# Exploring substitutions in an antibody Fv against YfaZ

The target is YfaZ from Saccharospirillaceae: MAENLESCFMFKKTLAAVLATASASVFAGGAVDFALSDKSVRLEHDAVLVGTGAHLSTGGIYNEDSGNWALSAGFNAVDATMANRELIGGVGFRGFGLHTVQSDISVAIGVGGFLRWQPDFMNGLGLEGQGYVAPSILSFGDLVDTYEGVGRLTYKVLPQARAFLGYHVLGGTYTDGNVWEAVDSTFHIGFRITY

The starting Fv, with its heavy chain (HC) and light chain (LC) each numbered sequentially: VH: EVQLVESGAEVKKPGSSVKVSCKASGYTYTSYVDHWVRQAPGQGLEWMGGILPNFGEIYYAQKFQGRVTITADESTSTAYMELSSLRSEDTAVYYCAREYVIGGERDAVWGQGTTVTVSS VL: QSALTQPASVSGSLGQSVTISCTGTSSEYGNLKYVSWYQQHPGKAPNLMIYEDKRQSGVSNRFSGSKSGNTASLTISGLQAEDEADYYCSSEASGIRWVFGGGTKLTVL

The predicted pose of the binder on its target:
């Protein structure tokens, strides 16, 4: 109970910081994702850096069932020229800070990327995926490895709004007991707002 | 056939801002890029930036970073370019251009241009 | 930005052929990707003529584009008076950026 309340308080402060960065004038535009599952809340801001077209992302997830949470920040080099502008993708890295009941805070730096595909023939439907893997050399604290994956089916509901449903996994293997533990492994629904 | 119609000519004082609109009509594609290009009198074409609204991607030429803002409103099929802190050398014709795919082939259509004159 | 070099002017007689070159520097990444050719008559907006080697809809088959190494070429055969215009090449840089050449004034004699 007390750990979950403290974790919730930390998440609320992180959420406020993410919302503040979404209004920063240094960014040319971007998107905010909000996702809900039966046990977790996830918020992510994906900003396009002025001049380069690279993406800077920040995000957080809170699992109210376990009290586990994570914060992340990443950087991707993005290519918007693929498949006649119907496919966008990026490669890069993403830092994770994981908090679980087994470990206070553990850090990892993953490499990976994302793809988003919205072809005209699907009339507003699209697919997206994201994945990052942190091998042991880039996993710190009590972590042996860390990975994140997400897959989504998306739909353009409004000009600047997409609804989605999908699956998100974030977790790692811990040195104590060599046991994999998830911060999140759930189906979710949500929306993405571009600006 | 896609057609782009830009807002009317503007006369501005140094230090002010101008916002040019570009309204698309005709057949609309979800996978397109709206580019902004300017041409000073007697000069060549200069790319300012562009937006890919379907994914929220916005790119600016480094020369205009901090002064240019490109937005789009897909519900009205209108793109916007705002240039702030105007100087006399910003006097130019400002074009919008839509890059899109039709029949599997990439194509582009240009607006008629908006003349912006910056003078004291 | 990658530099795209075009001759400042080119001339030809009615019925002849001319070729306009567009050369990128070898020191820049991606300097001749997705080359396009635009025609601009005085007081008018540019008009896309060629994307890579593909003529756009409504463009005469007298216009052709080619690329070899770091150089792209626009060839106009059977020159006509209305071909007198400014011609720009462009290339796509990282992201969705367009880079333009300095332009070539074509004079029909």
């Amino acid at each position: 109970m007390a750990e979950n309340l403290e974790s919730c308080f930390m998440f609320k402060k992180t959420l406020a910081a993410v919302l503040a960065t979404a209004s920063a004038s240094v960014f040319a535009g971007g998107a905010v994702d909000f996702a809900l599952s039966d046990k977790s809340v996830r918020l992510e801001h994906d900003a396009v850096l002025v001049g380069t077209g690279a993406h800077l992302s920040t995000g957080g997830i809170y699992n109210e069932d376990s009290g586990n949470w994570a914060l992340s920040a990443g950087f991707n080099a993005v290519d918007a020229t693929m498949a006649n502008r119907e496919l966008i993708g990026g490669v890069g890295f993403r830092g994770f800070g994981l908090h679980t009941v087994q470990s206070d805070i553990s850090v990892a730096i993953g490499v990976g990327g994302f793809l988003r595909w919205q072809p005209d023939f699907m009339n507003g439907l699209g697919l997206e995926g994201q994945g990052y893997v942190a091998p042991s050399i880039l996993s710190f604290g009590d972590l042996v490895d860390t990975y994140e994956g997400v897959g989504r089916l998306t739909y353009k509901v409004l000009p600047q709004a997409r609804a989605f449903l999908g699956y998100h996994v974030l977790g790692g293997t811990y040195t104590d007991g060599n046991v994999w533990e998830a911060v999140d492994s759930t189906f979710h629904i949500g929306f993405r707002i571009t600006y | 056939e896609v057609q782009l119609v830009e807002s009317g000519a503007e006369v501005k004082k140094p230090g002010s801002s101008v916002k040019v609109s570009c309204k698309a009509s005709g057949y609309t594609y979800t996978s397109y890029v709206d580019h902004w290009v300017r041409q000073a009198p007697g000069q060549g074409l200069e790319w300012m930036g562009g937006i890919l609204p379907n994914f929220g991607e916005i790119y600016y030429a480094q020369k205009f970073q901090g002064r240019v803002t490109i937005t789009a409103d897909e519900s009205t099929s209108t793109a916007y370019m705002e240039l702030s802190s105007l100087r006399s050398e910003d006097t130019a014709v400002y074009y919008c251009a839509r890059e899109y795919v039709i029949g599997g082939e990439r194509d582009a259509v240009w607006g008629q241009g908006t003349t912006v004159t910056v003078s004291s | 930005q990658s530099a795209l070099t075009q001759p400042a002017s080119v001339s030809g007689s009615l019925g002849q052929s001319v070729t306009i070159s567009c050369t990128g520097t070898s020191s820049e990444y991606g300097n001749l990707k997705y080359v396009s050719w635009y025609q601009q008559h005085p007081g008018k907006a540019p008009n896309l003529m060629i994307y890579e080697d593909k003529r756009q809809s409504g463009v005469s088959n007298r216009f052709s584009g080619s690329k070899s190494g770091n150089t792209a070429s626009l060839t106009i055969s059977g020159l006509q008076a209305e071909d007198e215009a400014d011609y720009y090449c462009s290339s796509e840089a990282s992201g969705i950026r367009w880079v333009f050449g300095g332009g070539t004034k074509l004079t029909v004699l």

All structures, and all judgments of whether a substitution strengthens, weakens or preserves binding, are computed rather than measured.

## HC S31V + V33M

What happens when CDR-H1 takes on valine and methionine? The mutant ranks level with the starting design, which remains the incumbent. HC V31 trades serine's hydrogen bonds to target D120 for packing against target R85, E86 and D120, while HC M33 only grazes the R85 that valine rested on. Gains and losses may cancel.

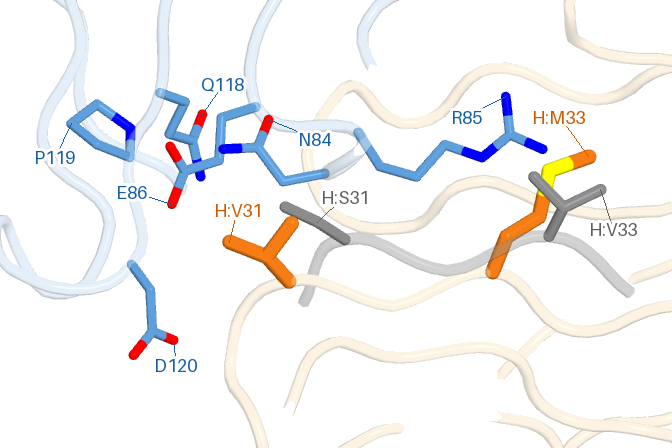
HC S31V + V33M near target R85, E86 and D120, with old side chains gray, new ones orange and target residues blue. These views use one predicted model apiece and draw its polar contacts as dashes; the discussion ignores those that don't recur across predictions.

## HC F55L

Can leucine stand in for this CDR-H2 ring? The prediction is essentially unchanged, and the incumbent stays. HC F55 lies against target E86, I88, R116 and Q118. With leucine, the antibody repositions and the side chain meets target E86, L87 and I88, suggesting that aromaticity is dispensable.

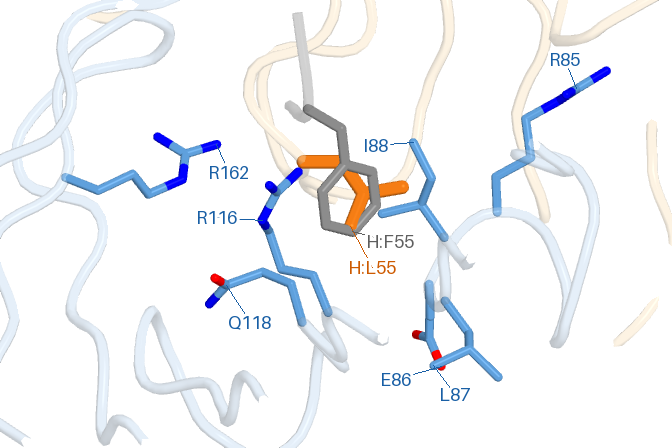
HC F55L among target E86, L87, I88, R116 and Q118.

## HC F55N

Can asparagine stand in for the same ring? This mutant ranks far worse and is dropped. It cannot be placed reliably on the target, so its contacts are unknown. Since the similarly sized leucine is tolerated, the likely problem is a polar amide in a partly hydrophobic site.

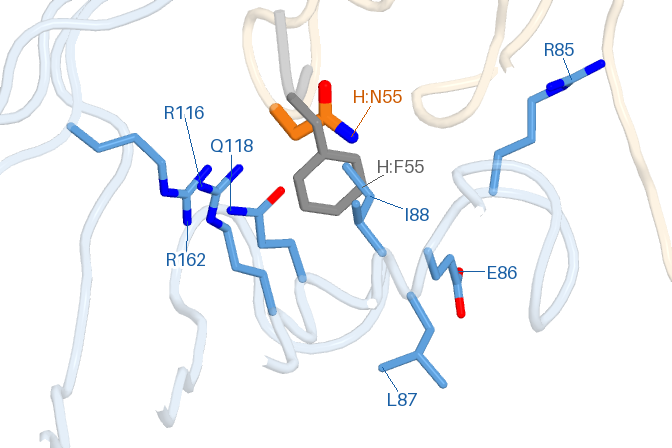
HC F55N with target E86, I88, R116 and Q118.

## HC T30L

What does leucine do at this CDR-H1 position? It ties with the incumbent and is not kept. Threonine's hydrogen bond to target D120 gives way to simple packing, so the hydroxyl appears replaceable.

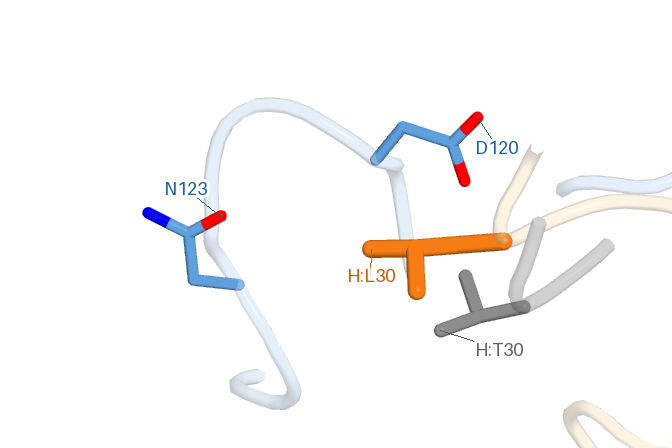
HC T30L beside target D120 and N123.

## HC T30V

And valine, which has nearly threonine's shape? It also ranks level, leaving threonine in place. HC V30 rests against target D120 without hydrogen bonding. The CDR-H2 backbone gains hydrogen bonds to target Q118, K156 and R162, while HC N54 loses one to R162.

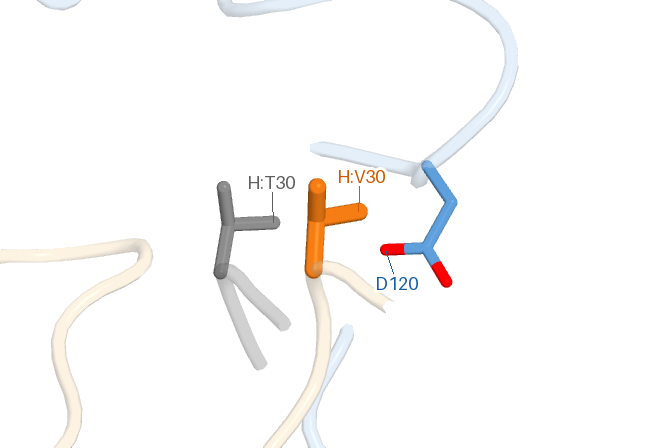
HC T30V beside target D120.

## HC V101F

How does an aromatic ring fare in CDR-H3? The mutant is predicted to bind more tightly and becomes the incumbent. Both valine and phenylalanine lean on target N84, and the changes elsewhere match those of the neutral HC T30V. The contacts therefore leave this gain unexplained.

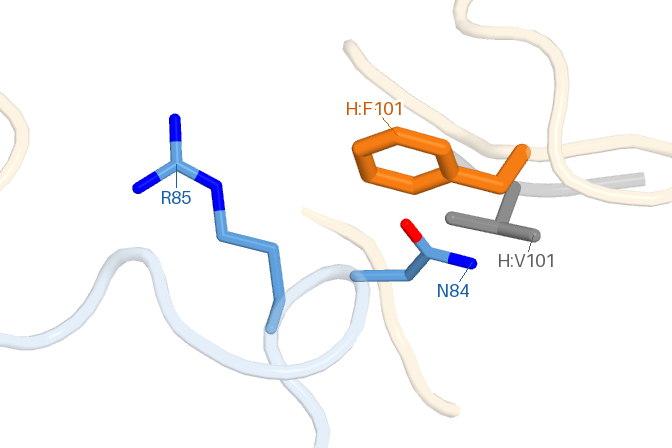
HC V101F next to target N84 and R85.

## HC P53I

What follows from exchanging a CDR-H2 proline for isoleucine? The mutant comes out ahead in the prediction, and the substitution joins HC V101F. Proline's backbone hydrogen bonds to target K156 and R162; isoleucine keeps the R162 bond and settles against target P159. That nonpolar contact, or a less constrained backbone, may account for the gain.

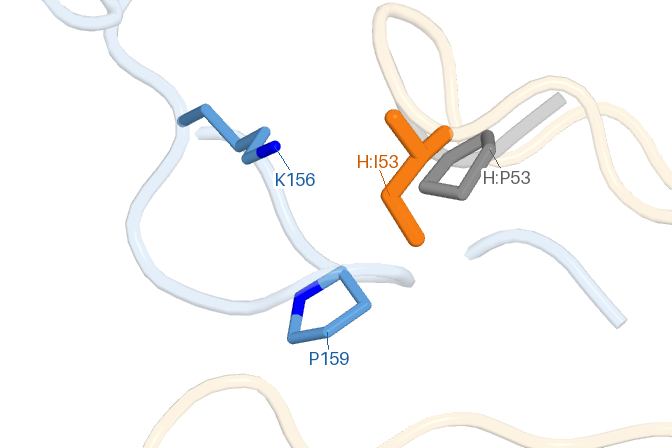
HC P53I near target K156 and P159.

## HC I58Q + Y59F

What if one CDR-H2 residue gains polarity while its neighbour loses a hydroxyl? The result is a large predicted loss, and the pair is discarded. HC I58 touches target Q160 and Y195, whereas glutamine holds only Y195, adding a hydrogen bond to its backbone. HC Y59 rests on target V48, but phenylalanine finds no lasting partner. Lost packing is a plausible cause, though neither substitution can be singled out.

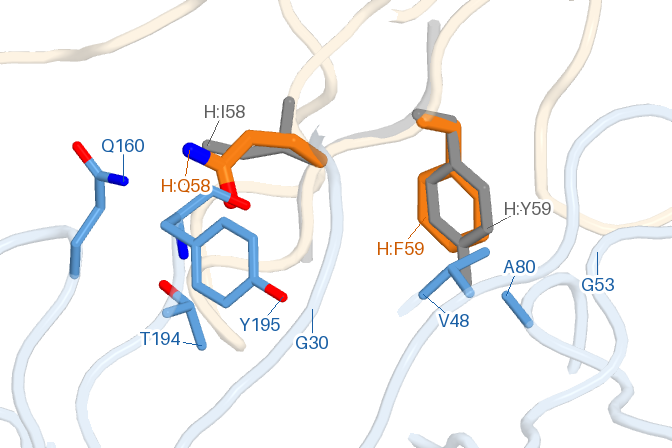
HC I58Q + Y59F with target V48, Q160 and Y195.

## LC E92R

How does reversing a CDR-L3 charge play out? The mutant ranks worse, so glutamate stays. LC E92 forms a salt bridge with target R85, and arginine puts a positive charge there instead. Repulsion probably contributes to the loss.

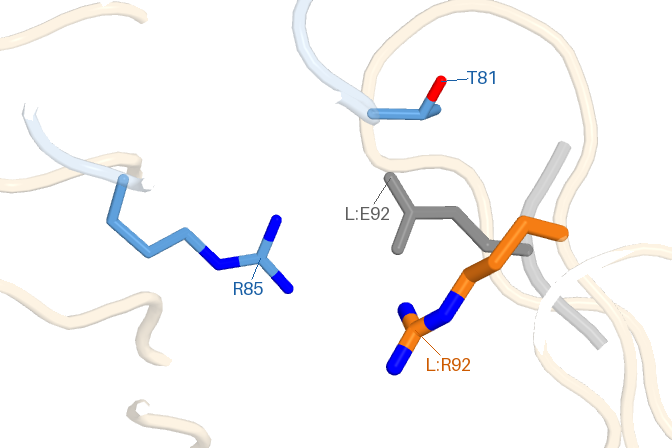
LC E92R near target T81 and R85.

## HC T30K + E99W

What do lysine in CDR-H1 and tryptophan in CDR-H3 do together? They leave the ranking about the same and are not adopted. HC K30 hydrogen bonds to target N123 instead of D120. HC W99 lies against target M82, and the salt bridges from HC E99 and LC E92 to target R85 disappear. New packing around M82, also involving HC V33 and H35, may compensate.

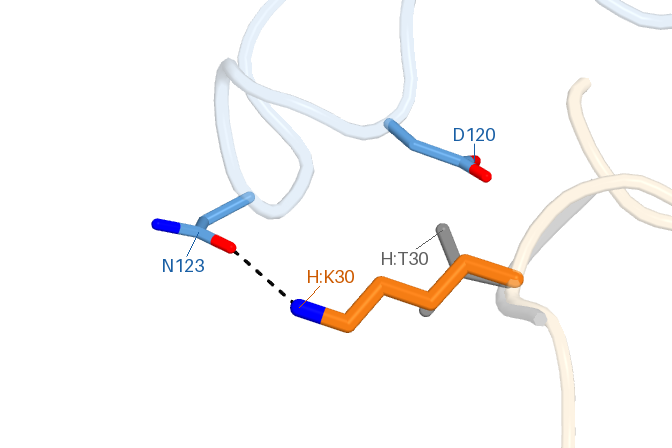
HC T30K beside target D120 and N123.

## HC S31D + N54D

How are aspartates received in CDR-H1 and CDR-H2? This mutant comes out far behind in the prediction and is set aside. HC S31 hydrogen bonds to target E86 and D120, so aspartate there brings negative charge up to acidic partners. HC D54 keeps asparagine's backbone bonds to target Q118 and R162 but also sits near D120. Repulsion is the likely cause, from either substitution or both.

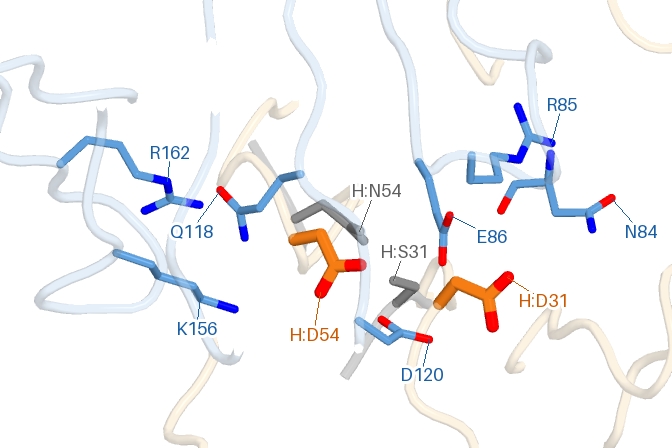
HC S31D + N54D among target E86, Q118, D120 and R162.

## HC A108E + LC G95E

How are glutamates received in CDR-H3 and CDR-L3? They bring a predicted gain, and both enter the incumbent. Where LC G95 only brushes target G53, glutamate fits against target G53 and V78 and hydrogen bonds to target H55. HC position 108 has no persistent target contact before or after. The contacts point toward LC E95, but neither substitution is tested alone.

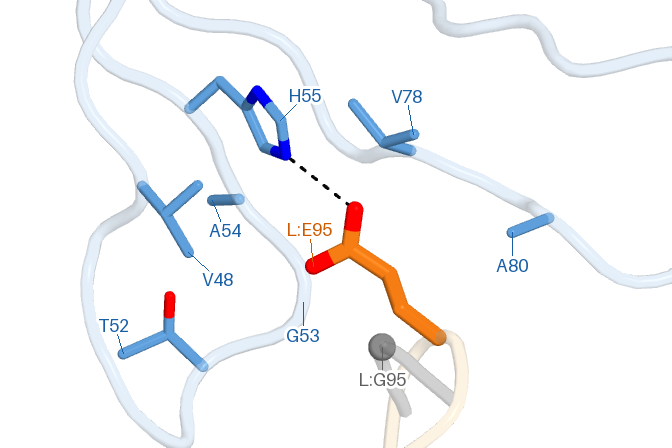
LC G95E with target G53, H55 and V78.

## LC S94T

Does an extra methyl group next door matter? The prediction hardly moves, and serine is retained. LC S94 skims target G51, T52 and G53, while threonine sits more firmly on G53, apparently too small a difference to count.

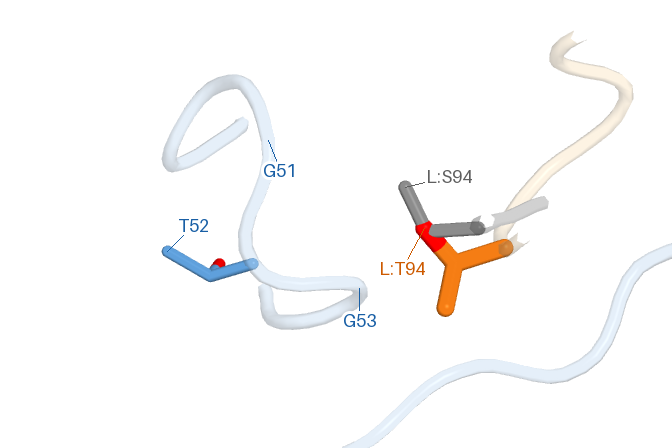
LC S94T along target G51, T52 and G53.

## HC F101G

What happens when this CDR-H3 side chain is removed altogether? The mutant ranks alongside the incumbent, which keeps phenylalanine. The ring's contact with target N84 is replaced by a hydrogen bond between the backbones of HC G101 and target R85. Glycine's flexibility may offer another way to engage this loop, so bulk does not seem required.

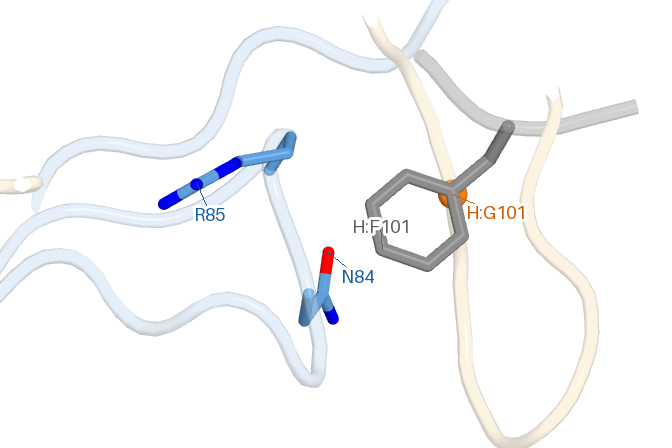
HC F101G next to target N84 and R85.

## HC G56L

What happens when a CDR-H2 glycine acquires a side chain? The mutant is predicted to bind more weakly and is not kept. Glycine's backbone hydrogen bond to target T194 becomes a leucine packing contact. The antibody moves, and HC F55 loses touch with target W117, suggesting there is little room for bulk here.

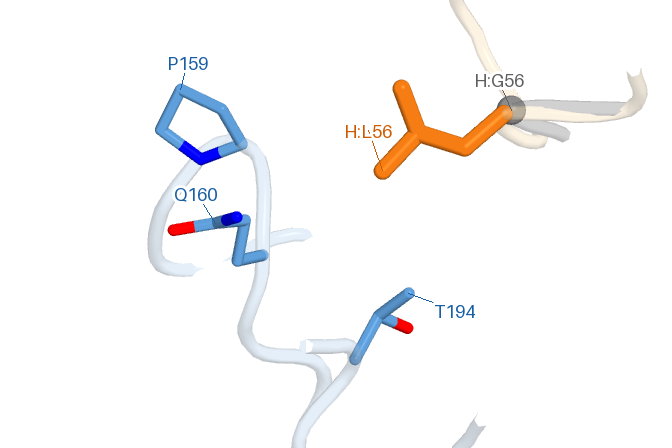
HC G56L near target P159, Q160 and T194, with the old binder laid onto the new pose.

## HC E57R

Which charge suits the next CDR-H2 position? Arginine ranks worse, so glutamate stays. HC E57 forms salt bridges with target R116 and R192 despite lying near target D46. Arginine pairs with D46 and hydrogen bonds to target H55 and the G29 backbone, but approaches the positive R116. The basic partners seem to matter more than the acidic one.

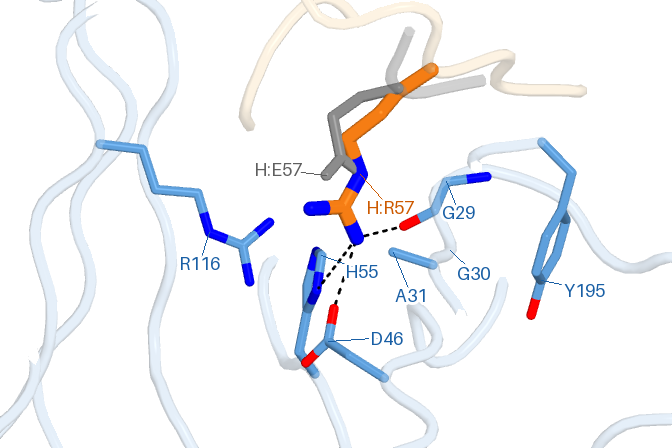
HC E57R among target G29, D46, H55 and R116.

## LC R97H

Does histidine in place of a CDR-L3 arginine make a difference? The two rank about equally, and the incumbent stands. LC R97 makes only glancing contact with target G51, and histidine makes none that persists, as might be expected at the rim of an interface.

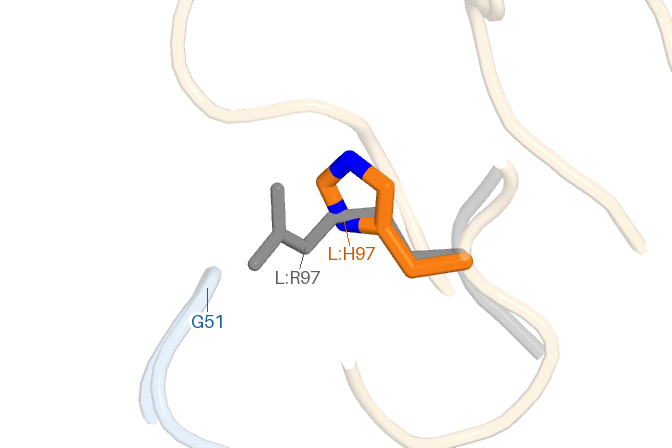
LC R97H near target G51.

## The final design and what YfaZ wants

The best design carries HC P53I + V101F + A108E and LC G95E, and ranks far better than the start, with a confidently predicted interface: VH: EVQLVESGAEVKKPGSSVKVSCKASGYTYTSYVDHWVRQAPGQGLEWMGGILINFGEIYYAQKFQGRVTITADESTSTAYMELSSLRSEDTAVYYCAREYFIGGERDEVWGQGTTVTVSS VL: QSALTQPASVSGSLGQSVTISCTGTSSEYGNLKYVSWYQQHPGKAPNLMIYEDKRQSGVSNRFSGSKSGNTASLTISGLQAEDEADYYCSSEASEIRWVFGGGTKLTVL

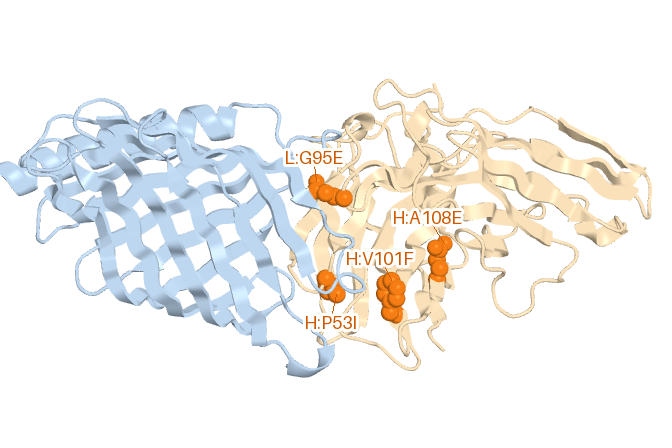
The final complex, with the target pale blue, the binder pale orange and side chains that differ from the start as orange spheres.

The predictions favor an interface built around CDR-H2. They prefer isoleucine to proline at HC 53 beside target P159, a hydrophobic side chain at HC 55 against target I88, glycine at HC 56 by target T194, and glutamate at HC 57 facing target R116 and R192. HC I58 and Y59 are best retained, although they are tested only as a pair.

In CDR-L3, the predictions favor glutamate at LC 92 opposite target R85 and, together with HC E108, glutamate at LC 95 reaching target H55. At HC 101, phenylalanine outranks valine, yet glycine later does about as well. HC 30, LC 94 and LC 97 tolerate the alternatives tried.

The choices to avoid are a small polar residue at HC 55, bulk at HC 56, positive charge at HC 57 or LC 92, and paired acids at HC 31 and 54 near target E86 and D120.